# An antibody Fv on a helical face of a DUF3253 protein

The binder covers a mostly helical surface of a DUF3253 domain-containing protein from Actinomycetota. Leucine, valine and alanine side chains lie exposed there, among glutamates, arginines and a histidine.

Target sequence: MQPVDTALEVAILELLAGRARDASICPSEAARHVGGETWRALMEPARMAARRLVERGEVQITQAGRVVDPSRAKGPIRVRRSRR

Starting Fv: VH: EVQLVESGGGLVQPGGSLRLSCAASGFTLSDSLLHWVRQATGKGLEWVSGIFENRVFGYPDSVKGRFTISRENAKNSLYLQMNSLRAGDTAVYYCARTVLLPSENSPEMGVWGQGTTVTVSS VL: DIQMTQSPSTLSASVGDRVTITCRASQSVLKLLAWYQQKPGKAPKLLIYKASNLQSGVPSRFSGSGSGTEFTLTISSLQPDDFATYYCKQSLIGRTFGQGTKVEIK

In silico complex, binder last:
Amino acid sequence: MQPVDTALEVAILELLAGRARDASICPSEAARHVGGETWRALMEPARMAARRLVERGEVQITQAGRVVDPSRAKGPIRVRRSRR
Amino acid sequence: EVQLVESGGGLVQPGGSLRLSCAASGFTLSDSLLHWVRQATGKGLEWVSGIFENRVFGYPDSVKGRFTISRENAKNSLYLQMNSLRAGDTAVYYCARTVLLPSENSPEMGVWGQGTTVTVSS
Amino acid sequence: DIQMTQSPSTLSASVGDRVTITCRASQSVLKLLAWYQQKPGKAPKLLIYKASNLQSGVPSRFSGSGSGTEFTLTISSLQPDDFATYYCKQSLIGRTFGQGTKVEIK
Repeated sequence: MQPVDTALEVAILELLAGRARDASICPSEAARHVGGETWRALMEPARMAARRLVERGEVQITQAGRVVDPSRAKGPIRVRRSRR
Repeated sequence: EVQLVESGGGLVQPGGSLRLSCAASGFTLSDSLLHWVRQATGKGLEWVSGIFENRVFGYPDSVKGRFTISRENAKNSLYLQMNSLRAGDTAVYYCARTVLLPSENSPEMGVWGQGTTVTVSS
Repeated sequence: DIQMTQSPSTLSASVGDRVTITCRASQSVLKLLAWYQQKPGKAPKLLIYKASNLQSGVPSRFSGSGSGTEFTLTISSLQPDDFATYYCKQSLIGRTFGQGTKVEIK
């Protein structure tokens, strides 16, 4: 796993840490944080980082406010803290 | 209003153990990414570890296997368990909190405690 | 691991001088670079984040620039309050501080 992939996982968690517990973020926020002006190239890596975090139970991926299976999700996704 | 207060430092013999605490006030610790950073006298800063939720963000080789970061939400506190202490672990230990900063919602260590001193000496 | 090297390690300057401190990373850290100020007996204080963003309450004489492997902190006109040690920190892979640059009165 490349250093930027780990940085995107950390970015997702850092951005969630600054928000209300039930808030969500778009993967583009992590891509922009890590990549700045080159963020578009990091969009697919950011989506993959979110999926890895779901696999580890650290976050959930939602669409239209509903938790979805990352492998089946099509279209825009959001990321939120796992329910505990 | 937002404060981090470290405690638990002291004098300890090489090979001993010590647990540092960091009490948070003015915010809920479980909603934050928290760090330990240390500084030996007359030396630079060294990041020791960070934690958010159940995710520990690693340890430098200098402490890996000997130090463990943890937190206790009920007490709104962060901990650093230090085992097998060495003279090289002598330092001021700071806790710090990542905050989201207005420009680009950038996460960064913006809140720091005043530190607690650990001295490892015979 | 990413190594962060600051230069100079120590510099002597007078009030009113333009001061420039350089931080070099052993590999690209993109723009994930922050600058901290520390005075004796005090915790570090955040000055600049993501290479060039000034933290609230920090005087405008401080500025940062750079990306990738080379970064610069500049104090346009040094003031008595600015005699301190300055650290860069990368946050791409873990967290690594530079060794520090002490700014002393000439």

Binder residues carry the label HC (heavy chain) or LC (light chain), and unlabelled residues belong to the target. Numbering is sequential along each chain and follows no antibody scheme. Every structure and every shift in binding here is computed, not measured. Each round mutates the running best, which at first is the starting Fv.

## Round 1: HC S30->L and HC F52->S

The complex bearing HC S30->L and HC F52->S is likely looser than with the running best. In CDR-H2, HC F52 rests against L13, A17 and R81, while HC S30 in CDR-H1 makes a backbone hydrogen bond to R81. Neither replacement keeps a steady contact. Serine is probably too small and polar to cover the patch beneath the ring.

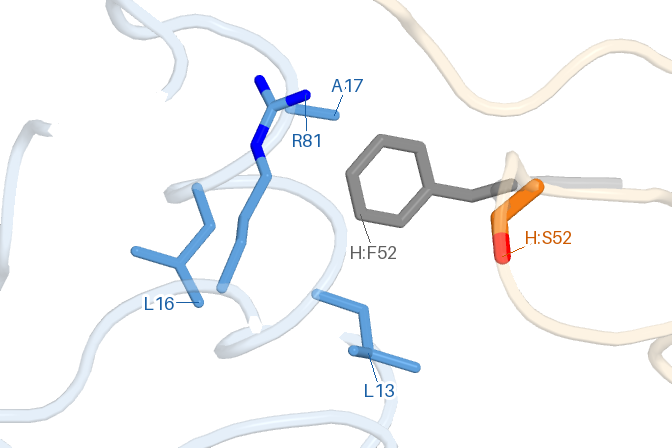
HC F52->S beside L13, A17 and R81, with the old side chain gray, the new one orange and target residues blue. Here and below, any dashes link polar atoms that lie close in one sampled model; the description keeps to bonds found in a majority of the models.

## Round 2: HC N105->Y and LC L92->V

As long as HC N105->Y and LC L92->V are included, the binder is predicted to fall far short of the running best. HC 105 only grazes the target with either side chain. LC L92 sits against A7, which the shorter valine hardly reaches, and LC L32 also loses V34. The cost may therefore lie in weaker light-chain packing.

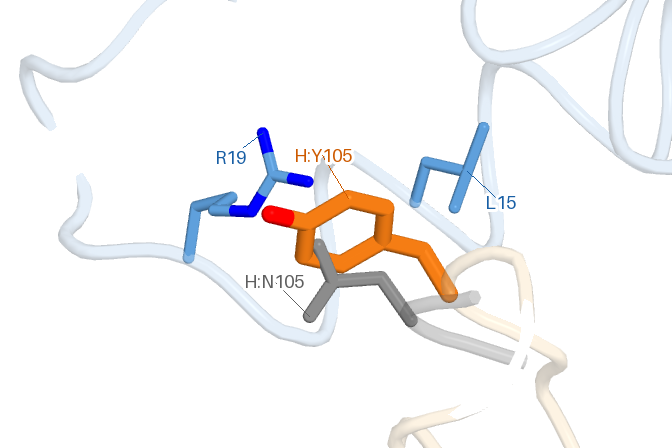
HC N105->Y near L15 and R19.

## Round 3: HC E53->W and HC F57->V

With HC E53->W and HC F57->V in place, the binder is expected to bind much worse. Tryptophan lies against A17 and R81 but cannot replace the glutamate's salt bridges to R21 and R81. Valine gives up the contacts of HC F57 with V10 and L13. Nearby, HC F52 loses A17 and R81, and HC R55 loses its salt bridge to E9, suggesting that these CDR-H2 residues support one another.

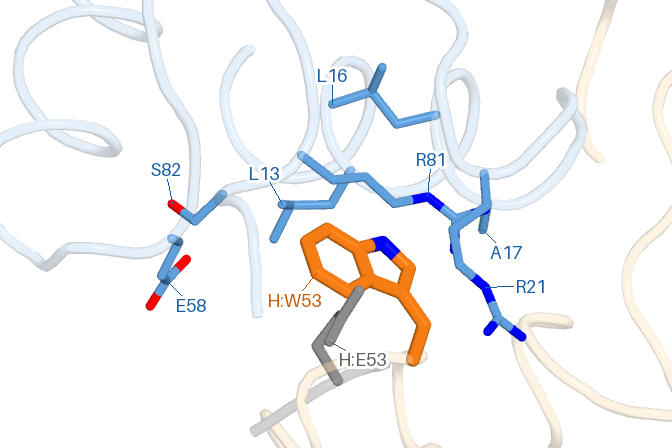
HC E53->W among A17, R21 and R81.

## Round 4: HC S30->E and HC F52->V

The complex bearing HC S30->E and HC F52->V is likely looser than with the running best. The glutamate exchanges a backbone hydrogen bond to R81 for a salt bridge to R21. Valine keeps only L13 of the ring's partners, while HC F57 loses L13 and HC L100 loses R19. The new charge pair apparently cannot repay the lost packing.

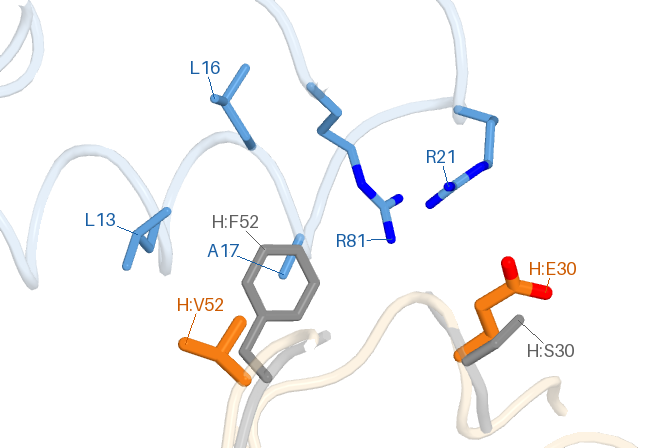
HC F52->V and HC S30->E with L13, A17, R21 and R81.

## Round 5: HC F52->L and HC R55->H

Carrying HC F52->L and HC R55->H, the binder is predicted to underperform the running best by a wide margin. Leucine retains L13 and A17 but not R81. HC R55 forms salt bridges with E9 and E58 and lies against L13, whereas the shorter, mostly neutral histidine only brushes E58. Arginine seems to suit this acidic spot despite the like charge of nearby R56.

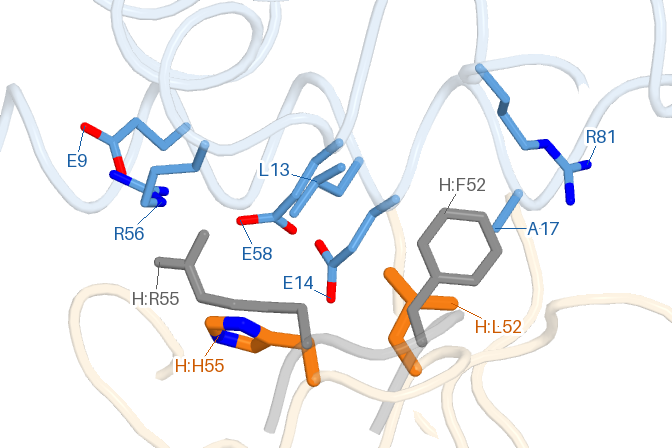
HC R55->H and HC F52->L with E9, L13, A17, E58 and R81.

## Round 6: HC N105->D and HC S106->I

With HC N105->D and HC S106->I in CDR-H3, modelled binding is worse. The aspartate stays peripheral, while isoleucine settles against A11, E14, L15 and H33, where serine only skimmed H33. The binder shifts, however. It gains some contacts, but HC L100 loses L15, HC P107 loses H33 and LC L32 loses V34. The extra bulk may displace useful packing.

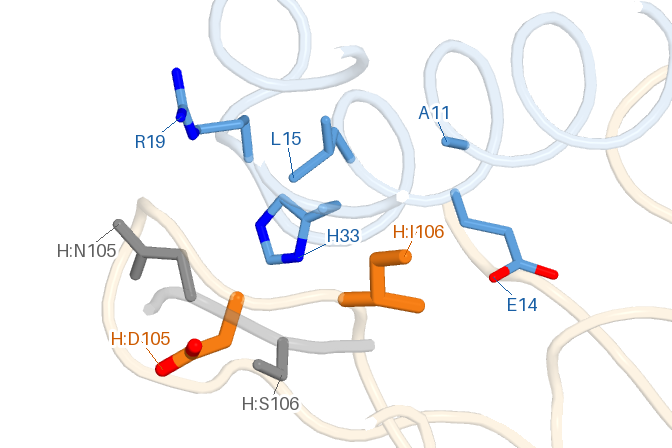
HC S106->I and HC N105->D with A11, E14, L15 and H33.

## Round 7: HC L100->I and HC N105->Y

The complex bearing HC L100->I and HC N105->Y is likely about as tight as with the running best. HC L100 touches L15, G18 and R19, and isoleucine keeps only L15. The tyrosine now lies against L15, E29 and R32, with a backbone hydrogen bond to H33, so gains and losses may cancel. Its tolerance here also casts suspicion on LC L92->V in round 2.

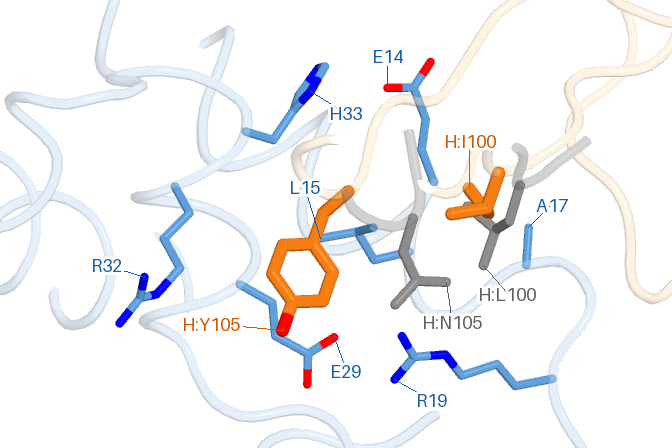
HC L100->I and HC N105->Y with L15, R19, E29, R32 and H33.

## Round 8: HC D31->S and HC E53->L

As long as HC D31->S and HC E53->L are included, the binder is expected to underperform the running best. HC 31 trades its salt bridge to R81 for a backbone hydrogen bond. HC 53 loses its bridges to R21 and R81, and leucine finds no lasting partner. Together with round 3, this suggests that these arginines favor acidic neighbors.

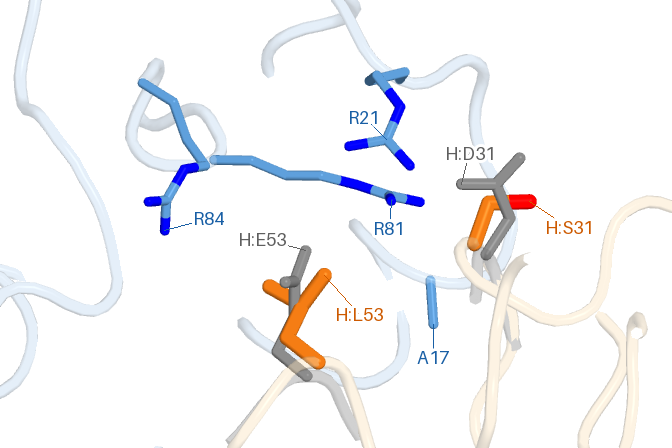
HC D31->S and HC E53->L near R21 and R81.

## Round 9: HC S106->Q and LC K50->N

With HC S106->Q and LC K50->N in place, predicted binding is about the same. Glutamine reaches further than serine, resting on H33 and hydrogen-bonding to it. Asparagine keeps the lysine's hydrogen bond to the H33 backbone but loses its packing there. One chain may make up for the other, and the starting Fv remains the running best.

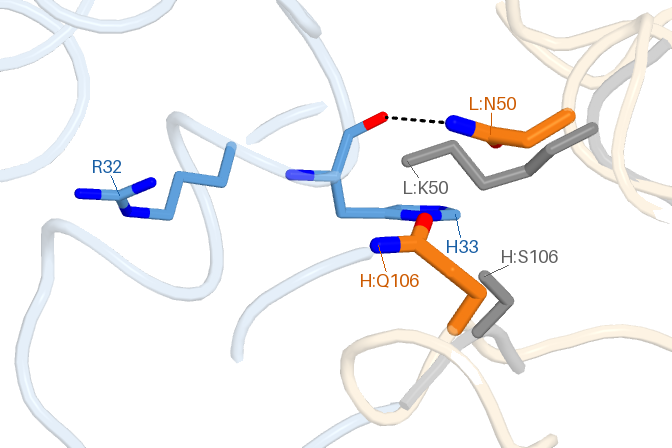
LC K50->N and HC S106->Q beside R32 and H33.

## Round 10: HC L100->N and LC L30->N

The complex bearing HC L100->N and LC L30->N is likely tighter than with the running best. In CDR-L1, LC 30 swaps nonpolar contact with V34 for a hydrogen bond to its backbone, a role well suited to an amide. HC 100 keeps G18 but releases L15 and R19.

Around them, HC P107 picks up L15, LC L92 takes over V34 from LC L32, and LC K50 loosens its hold on H33. The new hydrogen bond and this repacking may explain the gain, though neither mutation can be credited alone. Both are carried forward.

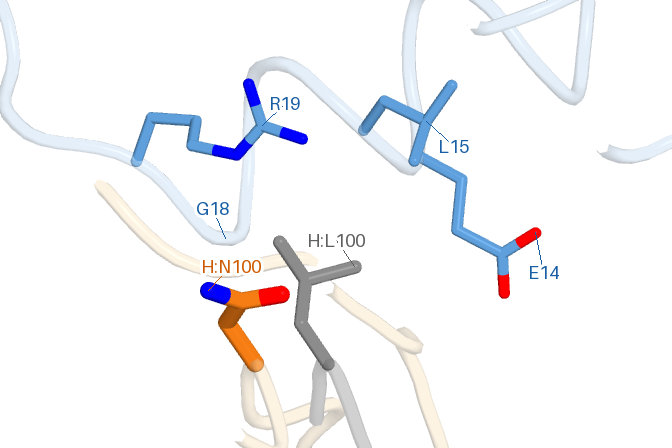
HC L100->N with L15, G18 and R19.

## Round 11: HC F52->L and LC L32->E

Carrying HC F52->L and LC L32->E, the binder is predicted to trail far behind the new running best. Leucine at HC 52 holds A17 but loses L13 and R81, and the HC D31 salt bridge to R81 gives way to a backbone hydrogen bond. LC 32 stays against H33 and adds a hydrogen bond. The missing ring is again a suspect, although taking a glutamate out of water could also be costly.

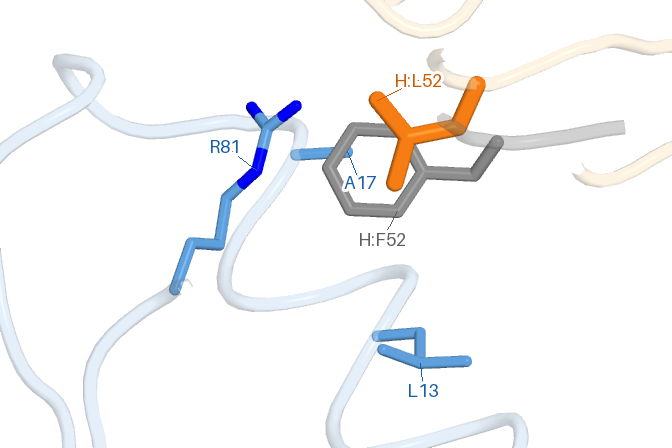
HC F52->L with L13, A17 and R81.

## Round 12: HC P107->L and LC K50->N

With HC P107->L and LC K50->N in place, the binder is expected to bind much worse. The proline nestles against E14, L15 and H33, whereas leucine meets only E14. LC 50 loses an already faint contact with H33. Since LC K50->N is tolerated in round 9, losing the proline's compact shape and backbone restraint is the likelier cause.

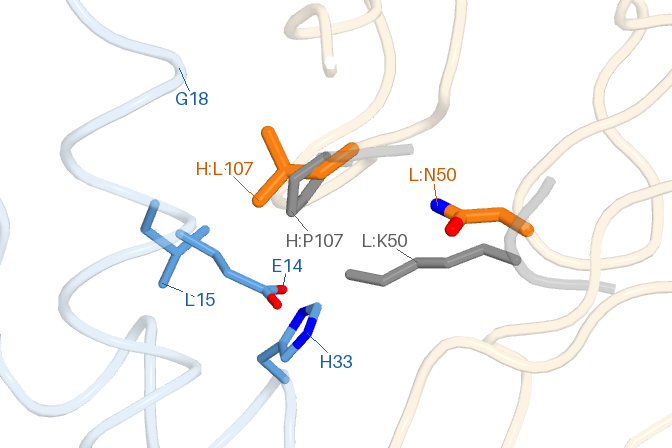
HC P107->L and LC K50->N with E14, L15 and H33.

## Round 13: HC F52->T and LC L92->F

The complex bearing HC F52->T and LC L92->F is likely far looser than with the running best. Threonine gives up L13, A17 and R81 altogether. Phenylalanine at LC 92 contacts P3 and A7 in place of the leucine's V34. A ring added here apparently cannot compensate for the one removed from CDR-H2, and it may carry a cost of its own.

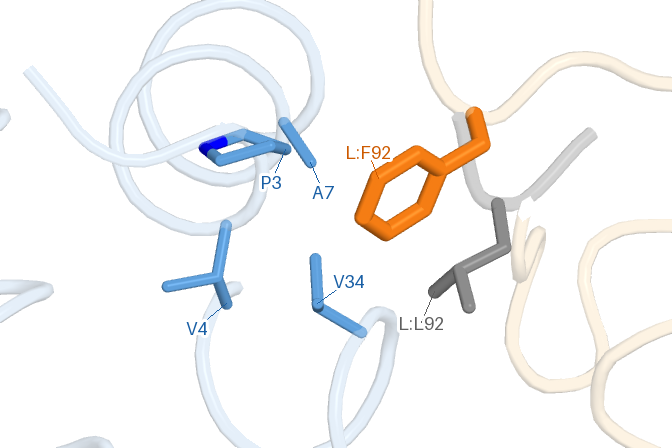
LC L92->F with P3, A7 and V34.

## Round 14: HC N100->V and LC R95->H

As long as HC N100->V and LC R95->H are included, the binder is predicted to outbind the running best. Valine keeps G18 and restores nonpolar contact with L15. Histidine gives up the arginine's salt bridge and only grazes E14, a change that does not itself explain a gain.

Elsewhere, HC N105 gains a hydrogen bond to E29, HC E53 bridges to R21, and the backbone hydrogen bond to R81 passes from HC S30 to HC D31. These adjustments and the valine's fit may outweigh the lost charge pair. Both mutations are carried forward.

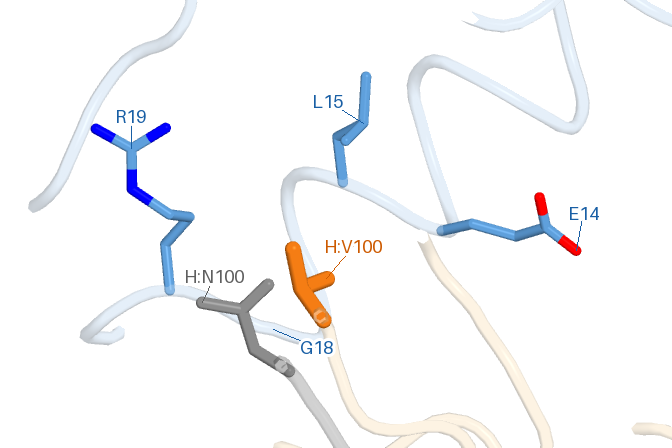
HC N100->V with L15, G18 and R19.

## Round 15: HC P107->A and LC K50->N

With HC P107->A and LC K50->N in place, modelled binding is much worse. Alanine loses L15 and only skims E14 and H33. In this running best, LC K50 both touches and hydrogen-bonds to H33, and asparagine does neither. Larger and smaller replacements for the proline both fare badly, hinting that its shape matters, but each comes paired with LC K50->N.

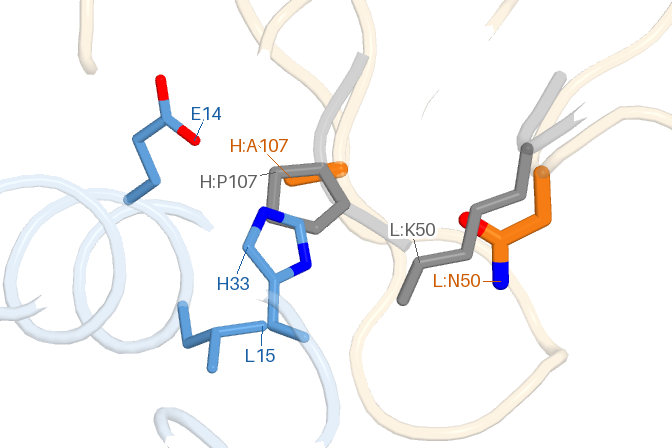
HC P107->A and LC K50->N with E14, L15 and H33.

## Round 16: LC N30->D and LC L92->V

The complex bearing LC N30->D and LC L92->V is likely far looser than with the running best. The LC 30 hydrogen bond moves from the backbone of V34 to that of G36, perhaps because aspartate cannot donate a hydrogen as asparagine does. Contacts at LC 92 are faint before and after, so they explain little. Further off, the polar links from HC E53 to R21, HC N105 to E29 and LC K50 to H33 disappear.

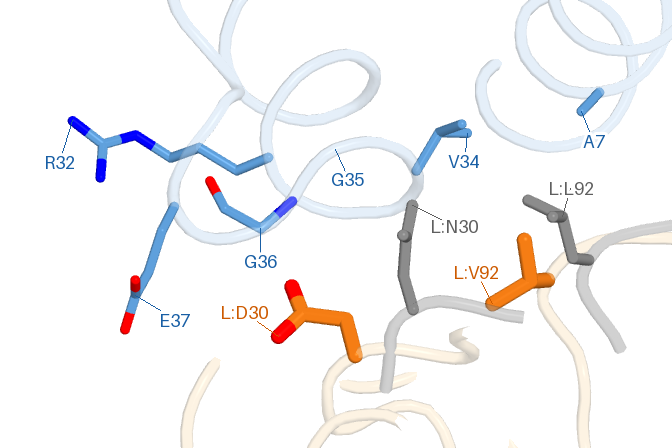
LC N30->D and LC L92->V with A7, V34 and G36.

## The final design

The overall best is the design from round 14, which differs from the start by HC L100->V, LC L30->N and LC R95->H. It is predicted to bind far better than the starting Fv, and its interface is modelled with confidence.

Final Fv: VH: EVQLVESGGGLVQPGGSLRLSCAASGFTLSDSLLHWVRQATGKGLEWVSGIFENRVFGYPDSVKGRFTISRENAKNSLYLQMNSLRAGDTAVYYCARTVVLPSENSPEMGVWGQGTTVTVSS VL: DIQMTQSPSTLSASVGDRVTITCRASQSVNKLLAWYQQKPGKAPKLLIYKASNLQSGVPSRFSGSGSGTEFTLTISSLQPDDFATYYCKQSLIGHTFGQGTKVEIK

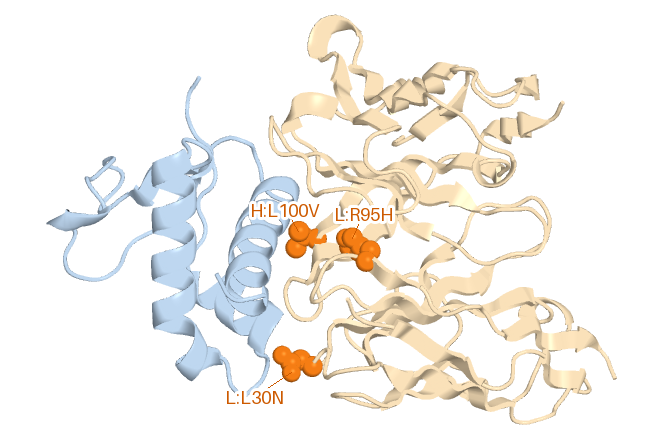
The whole final complex, with the target pale blue, the binder pale orange and side chains that differ from the start as orange spheres.

## What this target wants from a binder

Because the mutations come in pairs, each preference is an inference. Most consistently, the predictions favor phenylalanine at HC 52 over L13, A17 and R81, as every pair that replaces it fares worse. Around it they favor HC F57 on V10 and L13, arginine at HC 55 for E9 and E58, and acids at HC 31 and HC 53 facing R21 and R81.

In CDR-H3, they favor proline at HC 107 against E14, L15 and H33. HC 100 is more permissive, with a compact valine on L15 and G18 in the best design. On the light chain, they favor a neutral amide at LC 30 for the V34 backbone and keeping leucine at LC 32 and LC 92. The salt bridge from LC 95 to E14 appears dispensable.

The predictions argue against shrinking the CDR-H2 rings, removing that loop's charges, replacing HC P107 or placing a branched hydrophobic residue at HC 106. On this surface, a new contact has to be weighed against the ones it displaces.